# Antibody Fv mutations at the interface with an AlpA family phage regulatory protein

The target was an AlpA family phage regulatory protein from Burkholderiales, possibly a single domain of it. The binder was an antibody Fv with a heavy chain (HC) and a light chain (LC), each numbered sequentially. All structures were modeled, so every effect on binding is a prediction rather than a measurement.

Target sequence: MPQRVIRLAELATTKGKPGKLPVSPATVWRWVREGKFPKPFKLGRSVTVWDADEVEAFIVQRAKGAACDGGVQ

Starting Fv: VH: QVQLQQPGAELVRPGASVKLSCKASGYLFTGSFINWFKQRPDQGLEWIGRIFAGSGNAHYNQKFKDKAILTVDRSSSTAYMQLSSLTSEDSAVYYCTREDYIGERDFVIDYWGQGTSVTVSS VL: DVVMTQTPLSLPVSLGDQASISCRSSQTLLDGFGINYLHWYLQKPGQSPKLLIYKASNRASGVPDRFSGSGSGTDFTLKISRVEAEDLGVYFCSQDYQYPITFGGGTKLEIK

Predicted structure:
Amino acid sequence: MPQRVIRLAELATTKGKPGKLPVSPATVWRWVREGKFPKPFKLGRSVTVWDADEVEAFIVQRAKGAACDGGVQ
Amino acid sequence: QVQLQQPGAELVRPGASVKLSCKASGYLFTGSFINWFKQRPDQGLEWIGRIFAGSGNAHYNQKFKDKAILTVDRSSSTAYMQLSSLTSEDSAVYYCTREDYIGERDFVIDYWGQGTSVTVSS
Amino acid sequence: DVVMTQTPLSLPVSLGDQASISCRSSQTLLDGFGINYLHWYLQKPGQSPKLLIYKASNRASGVPDRFSGSGSGTDFTLKISRVEAEDLGVYFCSQDYQYPITFGGGTKLEIK
Repeated sequence: MPQRVIRLAELATTKGKPGKLPVSPATVWRWVREGKFPKPFKLGRSVTVWDADEVEAFIVQRAKGAACDGGVQ
Repeated sequence: QVQLQQPGAELVRPGASVKLSCKASGYLFTGSFINWFKQRPDQGLEWIGRIFAGSGNAHYNQKFKDKAILTVDRSSSTAYMQLSSLTSEDSAVYYCTREDYIGERDFVIDYWGQGTSVTVSS
Repeated sequence: DVVMTQTPLSLPVSLGDQASISCRSSQTLLDGFGINYLHWYLQKPGQSPKLLIYKASNRASGVPDRFSGSGSGTDFTLKISRVEAEDLGVYFCSQDYQYPITFGGGTKLEIK
């Protein structure tokens, strides 16, 4: 079990509430479906979370590549 | 080119501790995970745990939670594993590995160090 | 823990033969997005393991196309279309579908 997890509400940006990424929840789910973002897992029966360090690794790797992706950098 | 440099061998006494090093070069250390594995001829490969070099947060196999401590030194791009209370069961080759975001899907272990042979003898 | 079972344990071949190695898992490694968390490594004598195939069927960089991986769920196969001397060693499958990461017991590919 990862030591630190992040929920969609903390990860994605919604109106009036910036998230860790400057993209909508719908964009995060599209990236997951397309295999372009770390895979989430369930904490218990109903809480969907991501490994916070995998999200950070994703961000760092995109920053190195001079991000053309609207969700990083 | 990616390199993970490990010392070749360590000879240690029962009951002691050893701190194994894994010096990374050729990639962005703080953007990747380091995993550690134990290999014995009769037991195969066992996963000990992984650490994200950017945060220092570690995740352990429950079997090794009281045996191993994983750390990183970001300034020297070096990962460490400390093994404590050594017994003959700890005699093995220990590998560090890089795990990074590869392709377009998830993280993969794509490079292995050459391993450190730990011999615990009285 | 997910148990990984490889067969055969030893696979004697002549150079140029086709080789096939099986790996079975005690539970599915296929997620809801169609990804199989199964990887293959080759460990040559005196060396560390090297990644051959990741996510069941993707060849790692620099791996010749005579290596192919297939299978899904609980049953996976590594094929070598024409064995060369550099292919000899021990092959391991591994899973990272769930922690702890676990490995098969290995298949030794050796000359008859």

The site included an acidic stretch (target D51, D53, E54 and E56), adjoining helical residues (A57, F58 and Q61) and a loop from G35 to K39. Residues without an HC or LC label belong to the target.

## Step 1: HC Y to F at position 101 and HC R to M at position 105

Upon these two CDR-H3 mutations, the complex was predicted to form about as readily. HC F101 lacked the hydroxyl for hydrogen bonding to the K36 and F37 backbone, but still packed against P38, F58 and Q61 and added A57. HC M105 exchanged a backbone hydrogen bond with G35 for packing on K36, F58 and Q61. Nonpolar contact may have offset the lost bonds. The starting design remained the current lead.

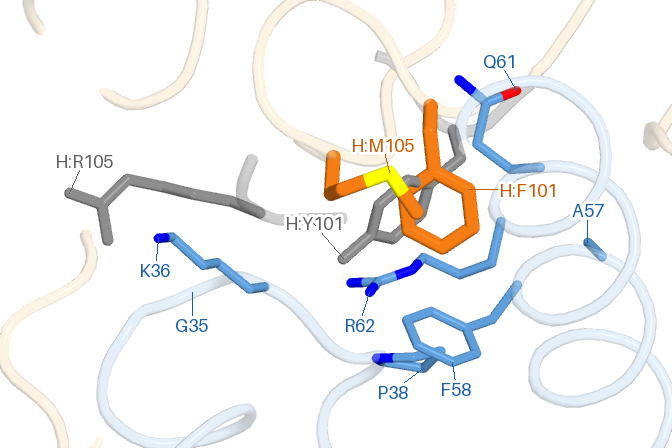
HC Y101F and R105M near target G35, K36, P38, F58 and Q61, with old side chains gray, new ones orange and target residues blue. The close-ups each come from a single predicted structure, whose polar contacts are dashed; the text follows the consensus of the predictions, so the two can differ.

## Step 2: HC R to D at position 105 and LC Y to F at position 37

For this variant, the predicted strength of binding shrank. HC R105 had bonded to G35 through its backbone, and LC Y37 had packed against K39. The variant could not be placed reliably, so neither the charge reversal nor the missing hydroxyl could be singled out.

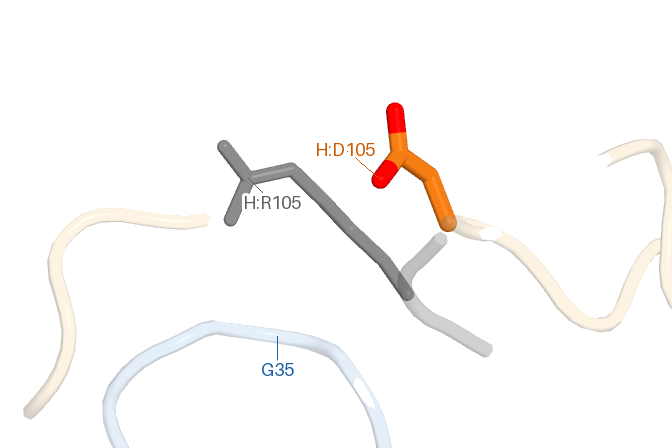
HC R105D near target G35, overlaid on the earlier pose.

## Step 3: HC G to S at position 31 and HC Y to R at position 101

Relative to the current lead, this pair weakened the modeled interaction. HC S31, like the glycine, only grazed the target helix. HC R101 lost the tyrosine's hydrogen bonds and packing, merely brushing E54 and F58, although HC E104 gained contact with K36. Arginine probably suited this partly nonpolar surface less than a ring did, but its effect was not isolated.

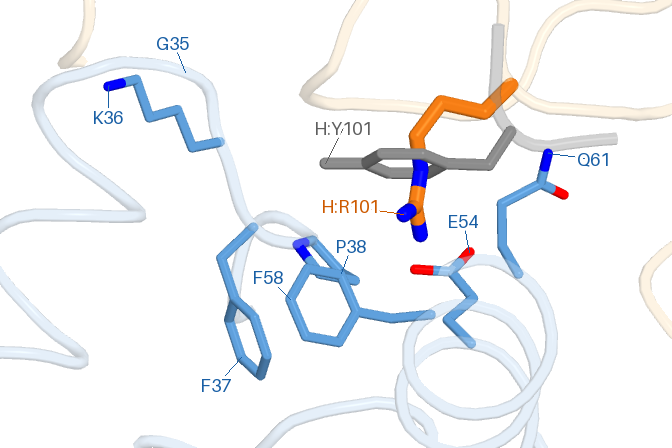
HC Y101R among target K36, F37, P38, E54, F58 and Q61.

## Step 4: HC E to D at position 104

With this shorter acid in CDR-H3, the complex was expected to form about as readily. Either residue made only glancing contact with G35 and K36. A new hydrogen bond from HC D100 to Q61 brought no clear benefit, and the lead was unchanged.

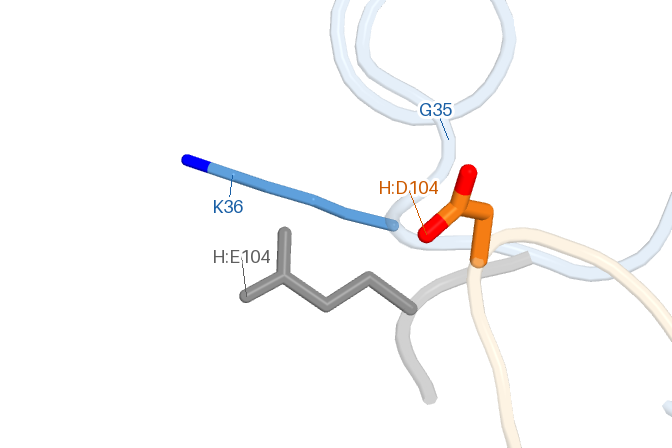
HC E104D beside target G35 and K36.

## Step 5: HC I to S at position 102 and HC E to D at position 104

For this variant, the computed strength of binding grew, and it became the current lead. Neither residue at HC 102 held a steady target contact, and HC D104 again only skimmed G35 and K36. Since the aspartate alone had been neutral, the serine or the combination appeared responsible. The contacts did not explain the gain.

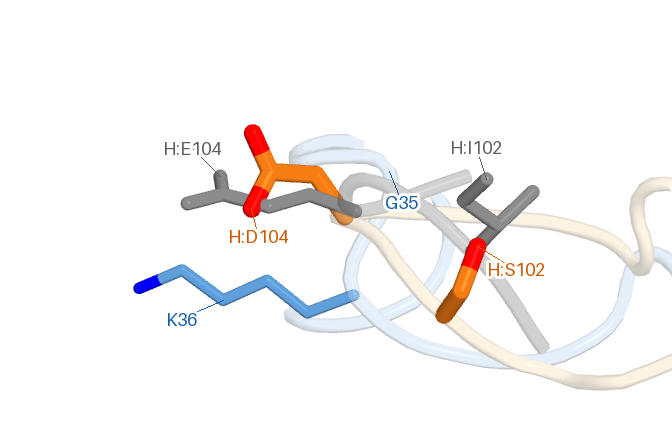
HC I102S and E104D with target G35 and K36.

## Step 6: HC R to S at position 105

Relative to the current lead, this mutation strengthened the predicted interaction and was carried forward. HC R105 had by now only brushed E34, G35 and K36, and the serine made no lasting contact. However, HC D106 gained packing and a salt bridge with K36, and LC K55 hydrogen-bonded to the G35 backbone. Removing a long cation near K36 may have let these neighbors engage.

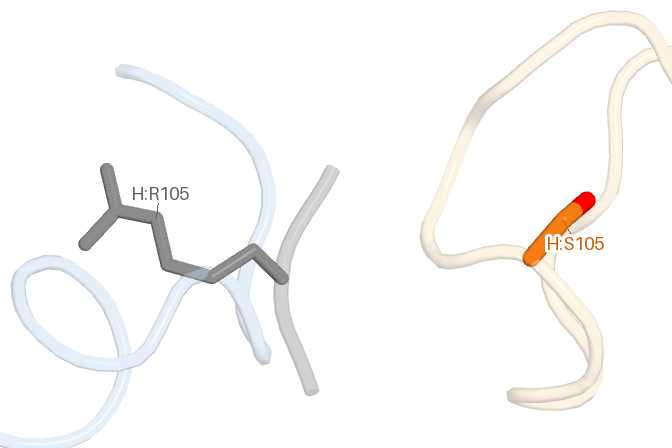
HC R105S, with the old binder overlaid on the new pose and no target residue close enough to draw.

## Step 7: HC S to A at position 32 and HC E to I at position 99

Upon these mutations, the modeled complex formed less readily. HC 32 stayed at the fringe of Q61, while HC I99 removed a negative charge close to E54 without making a steady contact. HC L28 lost its packing on Q61, and HC Y101 lost a backbone hydrogen bond to R62. Any relief of repulsion was apparently outweighed, perhaps because the loops resettled.

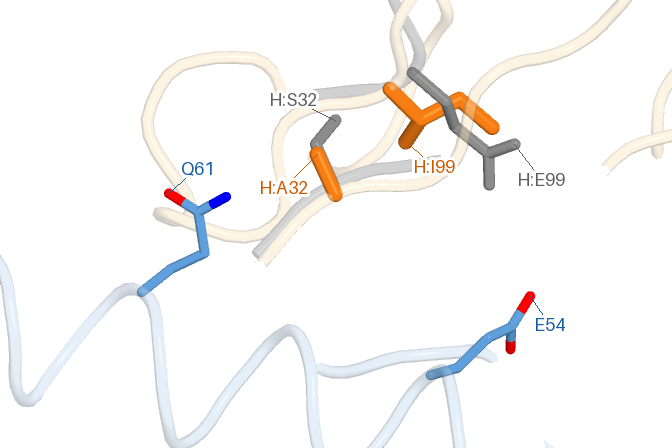
HC S32A and E99I near target Q61 and E54.

## Step 8: HC Y to W at position 101 and LC Y to M at position 97

For this variant, the predicted strength of binding fell. In the current lead, HC Y101 lay against E54 and A57 and bonded to R62. The larger tryptophan lay against K36, F37 and P38 instead. LC M97, in CDR-L3, lost the tyrosine's backbone hydrogen bond to K39. The pose shifted, removing HC L28 packing on Q61 and bringing HC D106 near the like-charged E54. Either mutation could have been responsible.

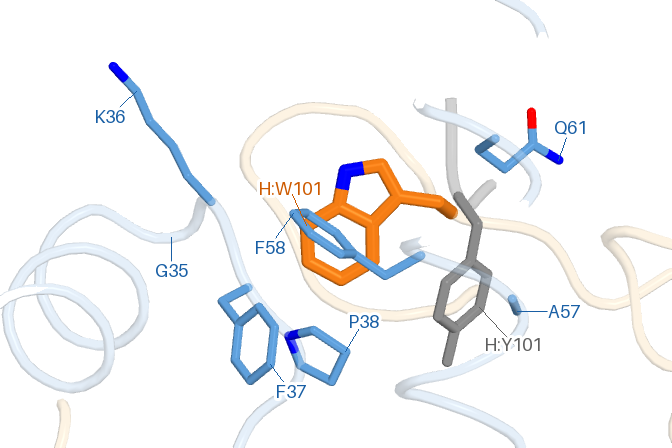
HC Y101W among target K36, F37, P38, A57, F58 and Q61.

## Step 9: HC G to L at position 31 and LC F to D at position 33

Relative to the current lead, this pair made the computed interaction far weaker. HC G31 had hydrogen-bonded to Q61 through its backbone, and LC F33 had packed against W29, V32 and R33. No dependable pose emerged. Crowding by leucine and loss of the aromatic ring were both plausible causes.

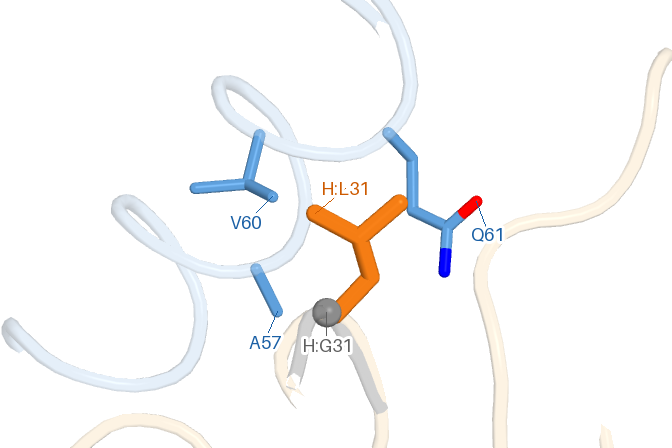
HC G31L near target A57, V60 and Q61, overlaid on the earlier pose.

## Step 10: HC F to G at position 33

Upon this CDR-H1 mutation, the complex was predicted to form far less readily. The ring had packed against D53 and E54, whereas glycine held no steady contact. HC F52 and HC N57 picked up packing on those residues without making good the loss. Even this acidic surface appeared to need a bulky side chain lying across it.

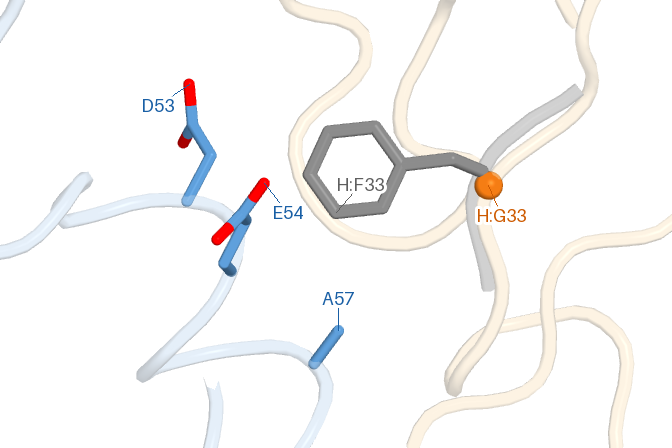
HC F33G beside target D53, E54 and A57.

## Step 11: LC F to E at position 33

For this CDR-L1 variant, the expected strength of binding dropped sharply. Glutamate kept contact with R33 but lost W29 and V32, and the pose shifted. HC Y101 regained hydrogen bonds to the K36 and F37 backbone, while HC L28 and HC R50 lost packing. Despite its arginine, this patch seemed to favor a hydrophobic ring over an acid, consistent with step 9.

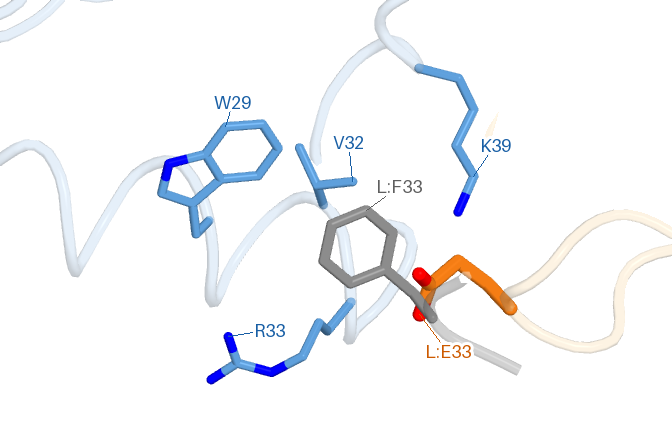
LC F33E near target W29, V32, R33 and K39.

## Step 12: HC G to D at position 31 and HC Y to D at position 101

Relative to the current lead, these mutations greatly weakened the predicted interaction. HC G31 had bonded to Q61, and HC Y101 had covered E54 and A57, but the variant's placement was uncertain. Two added carboxylates may have been repelled by the acidic helix, and the ring was also gone. These effects could not be separated.

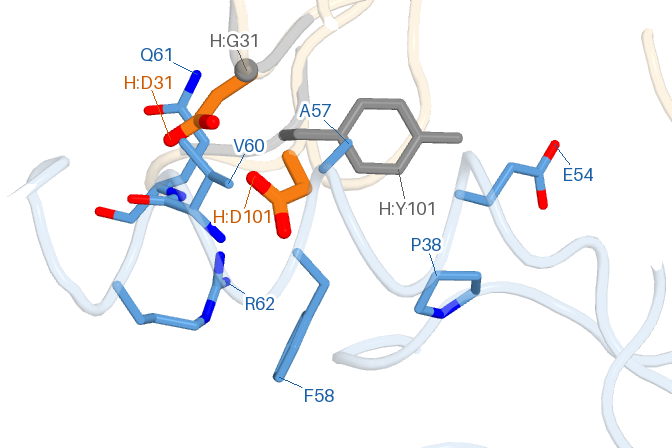
HC G31D and Y101D near target E54, A57, V60, Q61 and R62, overlaid on the earlier pose.

## Step 13: LC Y to D at position 37

Upon this CDR-L1 mutation, the modeled complex formed much less readily. Aspartate replaced the tyrosine's packing on K39 with a salt bridge. The pose shifted, and HC L28 lost packing on Q61, as did HC R50 and HC Y101 on E54. A ring along the lysine's aliphatic stem probably held the pose better than a charge pair did.

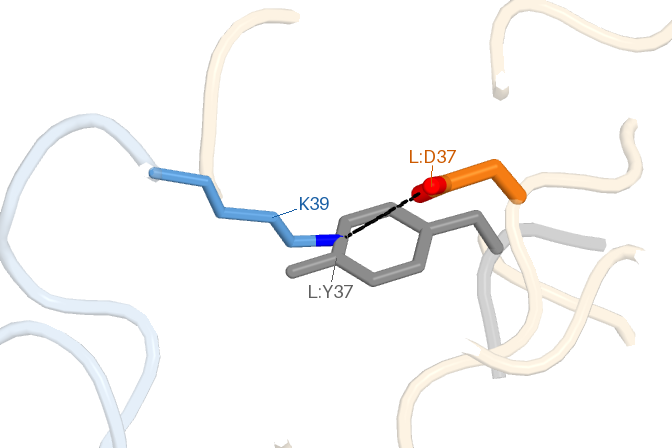
LC Y37D beside target K39.

## Step 14: HC G to H at position 31

For this variant, the computed strength of binding declined. Histidine kept the backbone hydrogen bond to Q61, added one to E56, and packed against E56 and V60. These extra contacts did not explain the outcome. Glycine may have allowed a close approach or a backbone shape that a side chain disfavored.

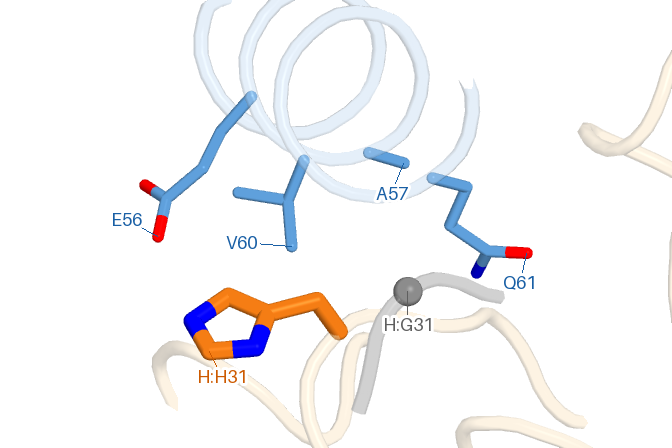
HC G31H near target E56, A57, V60 and Q61.

## Step 15: HC R to S at position 50

Relative to the current lead, this CDR-H2 mutation made the predicted interaction far weaker. The arginine had formed salt bridges with D51 and E54 and packed against E54. Short, uncharged serine could not replace those salt bridges, and the variant found no reliable pose, suggesting that the arginine anchored the complex.

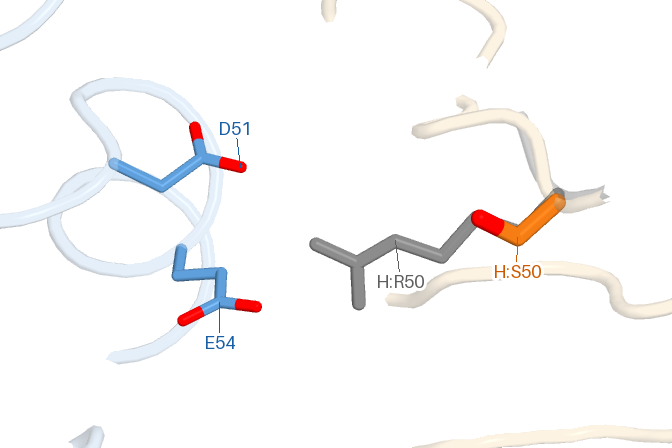
HC R50S near target D51 and E54, overlaid on the earlier pose.

## Step 16: HC S to G at position 55

Upon this CDR-H2 mutation, the complex was expected to form about as readily. The serine's hydrogen bond to D53 disappeared with nothing in its place. It seemed dispensable, perhaps because HC N57 also bonded to D53 in the current lead, which was retained.

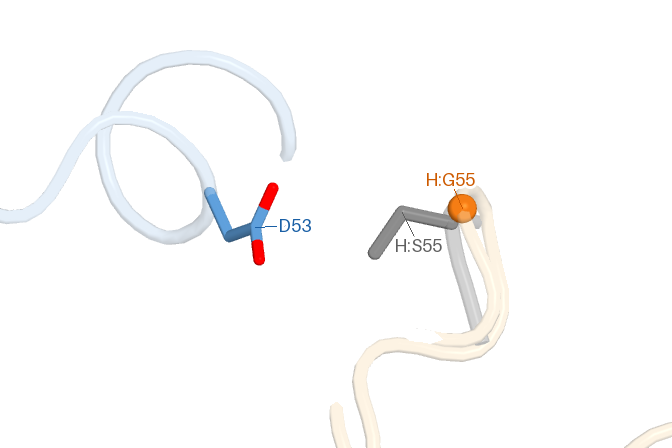
HC S55G beside target D53.

## The resulting design

The best design was that of step 6, carrying HC I to S at position 102, E to D at position 104 and R to S at position 105. It was predicted to bind far better than the starting Fv, with a confidently modeled interface.

Final Fv: VH: QVQLQQPGAELVRPGASVKLSCKASGYLFTGSFINWFKQRPDQGLEWIGRIFAGSGNAHYNQKFKDKAILTVDRSSSTAYMQLSSLTSEDSAVYYCTREDYSGDSDFVIDYWGQGTSVTVSS VL: DVVMTQTPLSLPVSLGDQASISCRSSQTLLDGFGINYLHWYLQKPGQSPKLLIYKASNRASGVPDRFSGSGSGTDFTLKISRVEAEDLGVYFCSQDYQYPITFGGGTKLEIK

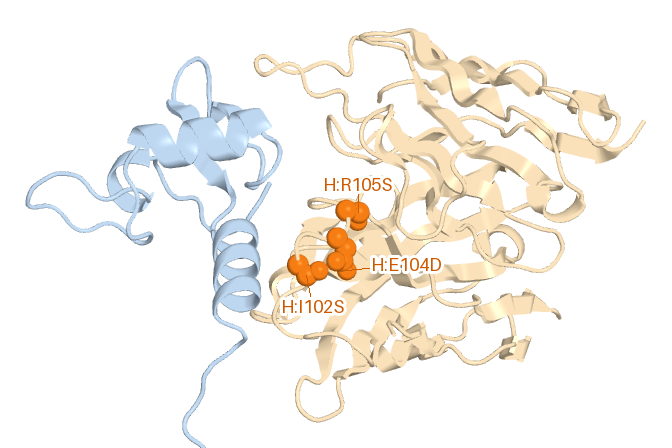
The whole final complex, with the target pale blue, the binder pale orange and the side chains that differ from the start as orange spheres.

## What the predictions favored at this site

The predictions favored a long cation at HC 50 to pair with D51 and E54. They also favored aromatic rings at HC 33 against D53 and E54, at LC 33 against W29, V32 and R33, and at LC 37 along K39. Tyrosine or phenylalanine appeared suitable at HC 101, although that position was only changed alongside others. Glycine was preferred at HC 31, next to Q61, while the hydroxyl at HC 55 was optional.

In CDR-H3, small polar residues at HC 102 and 105, retained with aspartate at HC 104, were favored without making steady contacts themselves. They accompanied an interface in which HC D106 paired with K36 and HC F107 packed against K36, F37, P38 and F58.

The changes to avoid, according to the models, were removing the HC 50 arginine or the HC 33 ring, enlarging HC 31, and replacing interface rings with charged residues, even where a new salt bridge could form.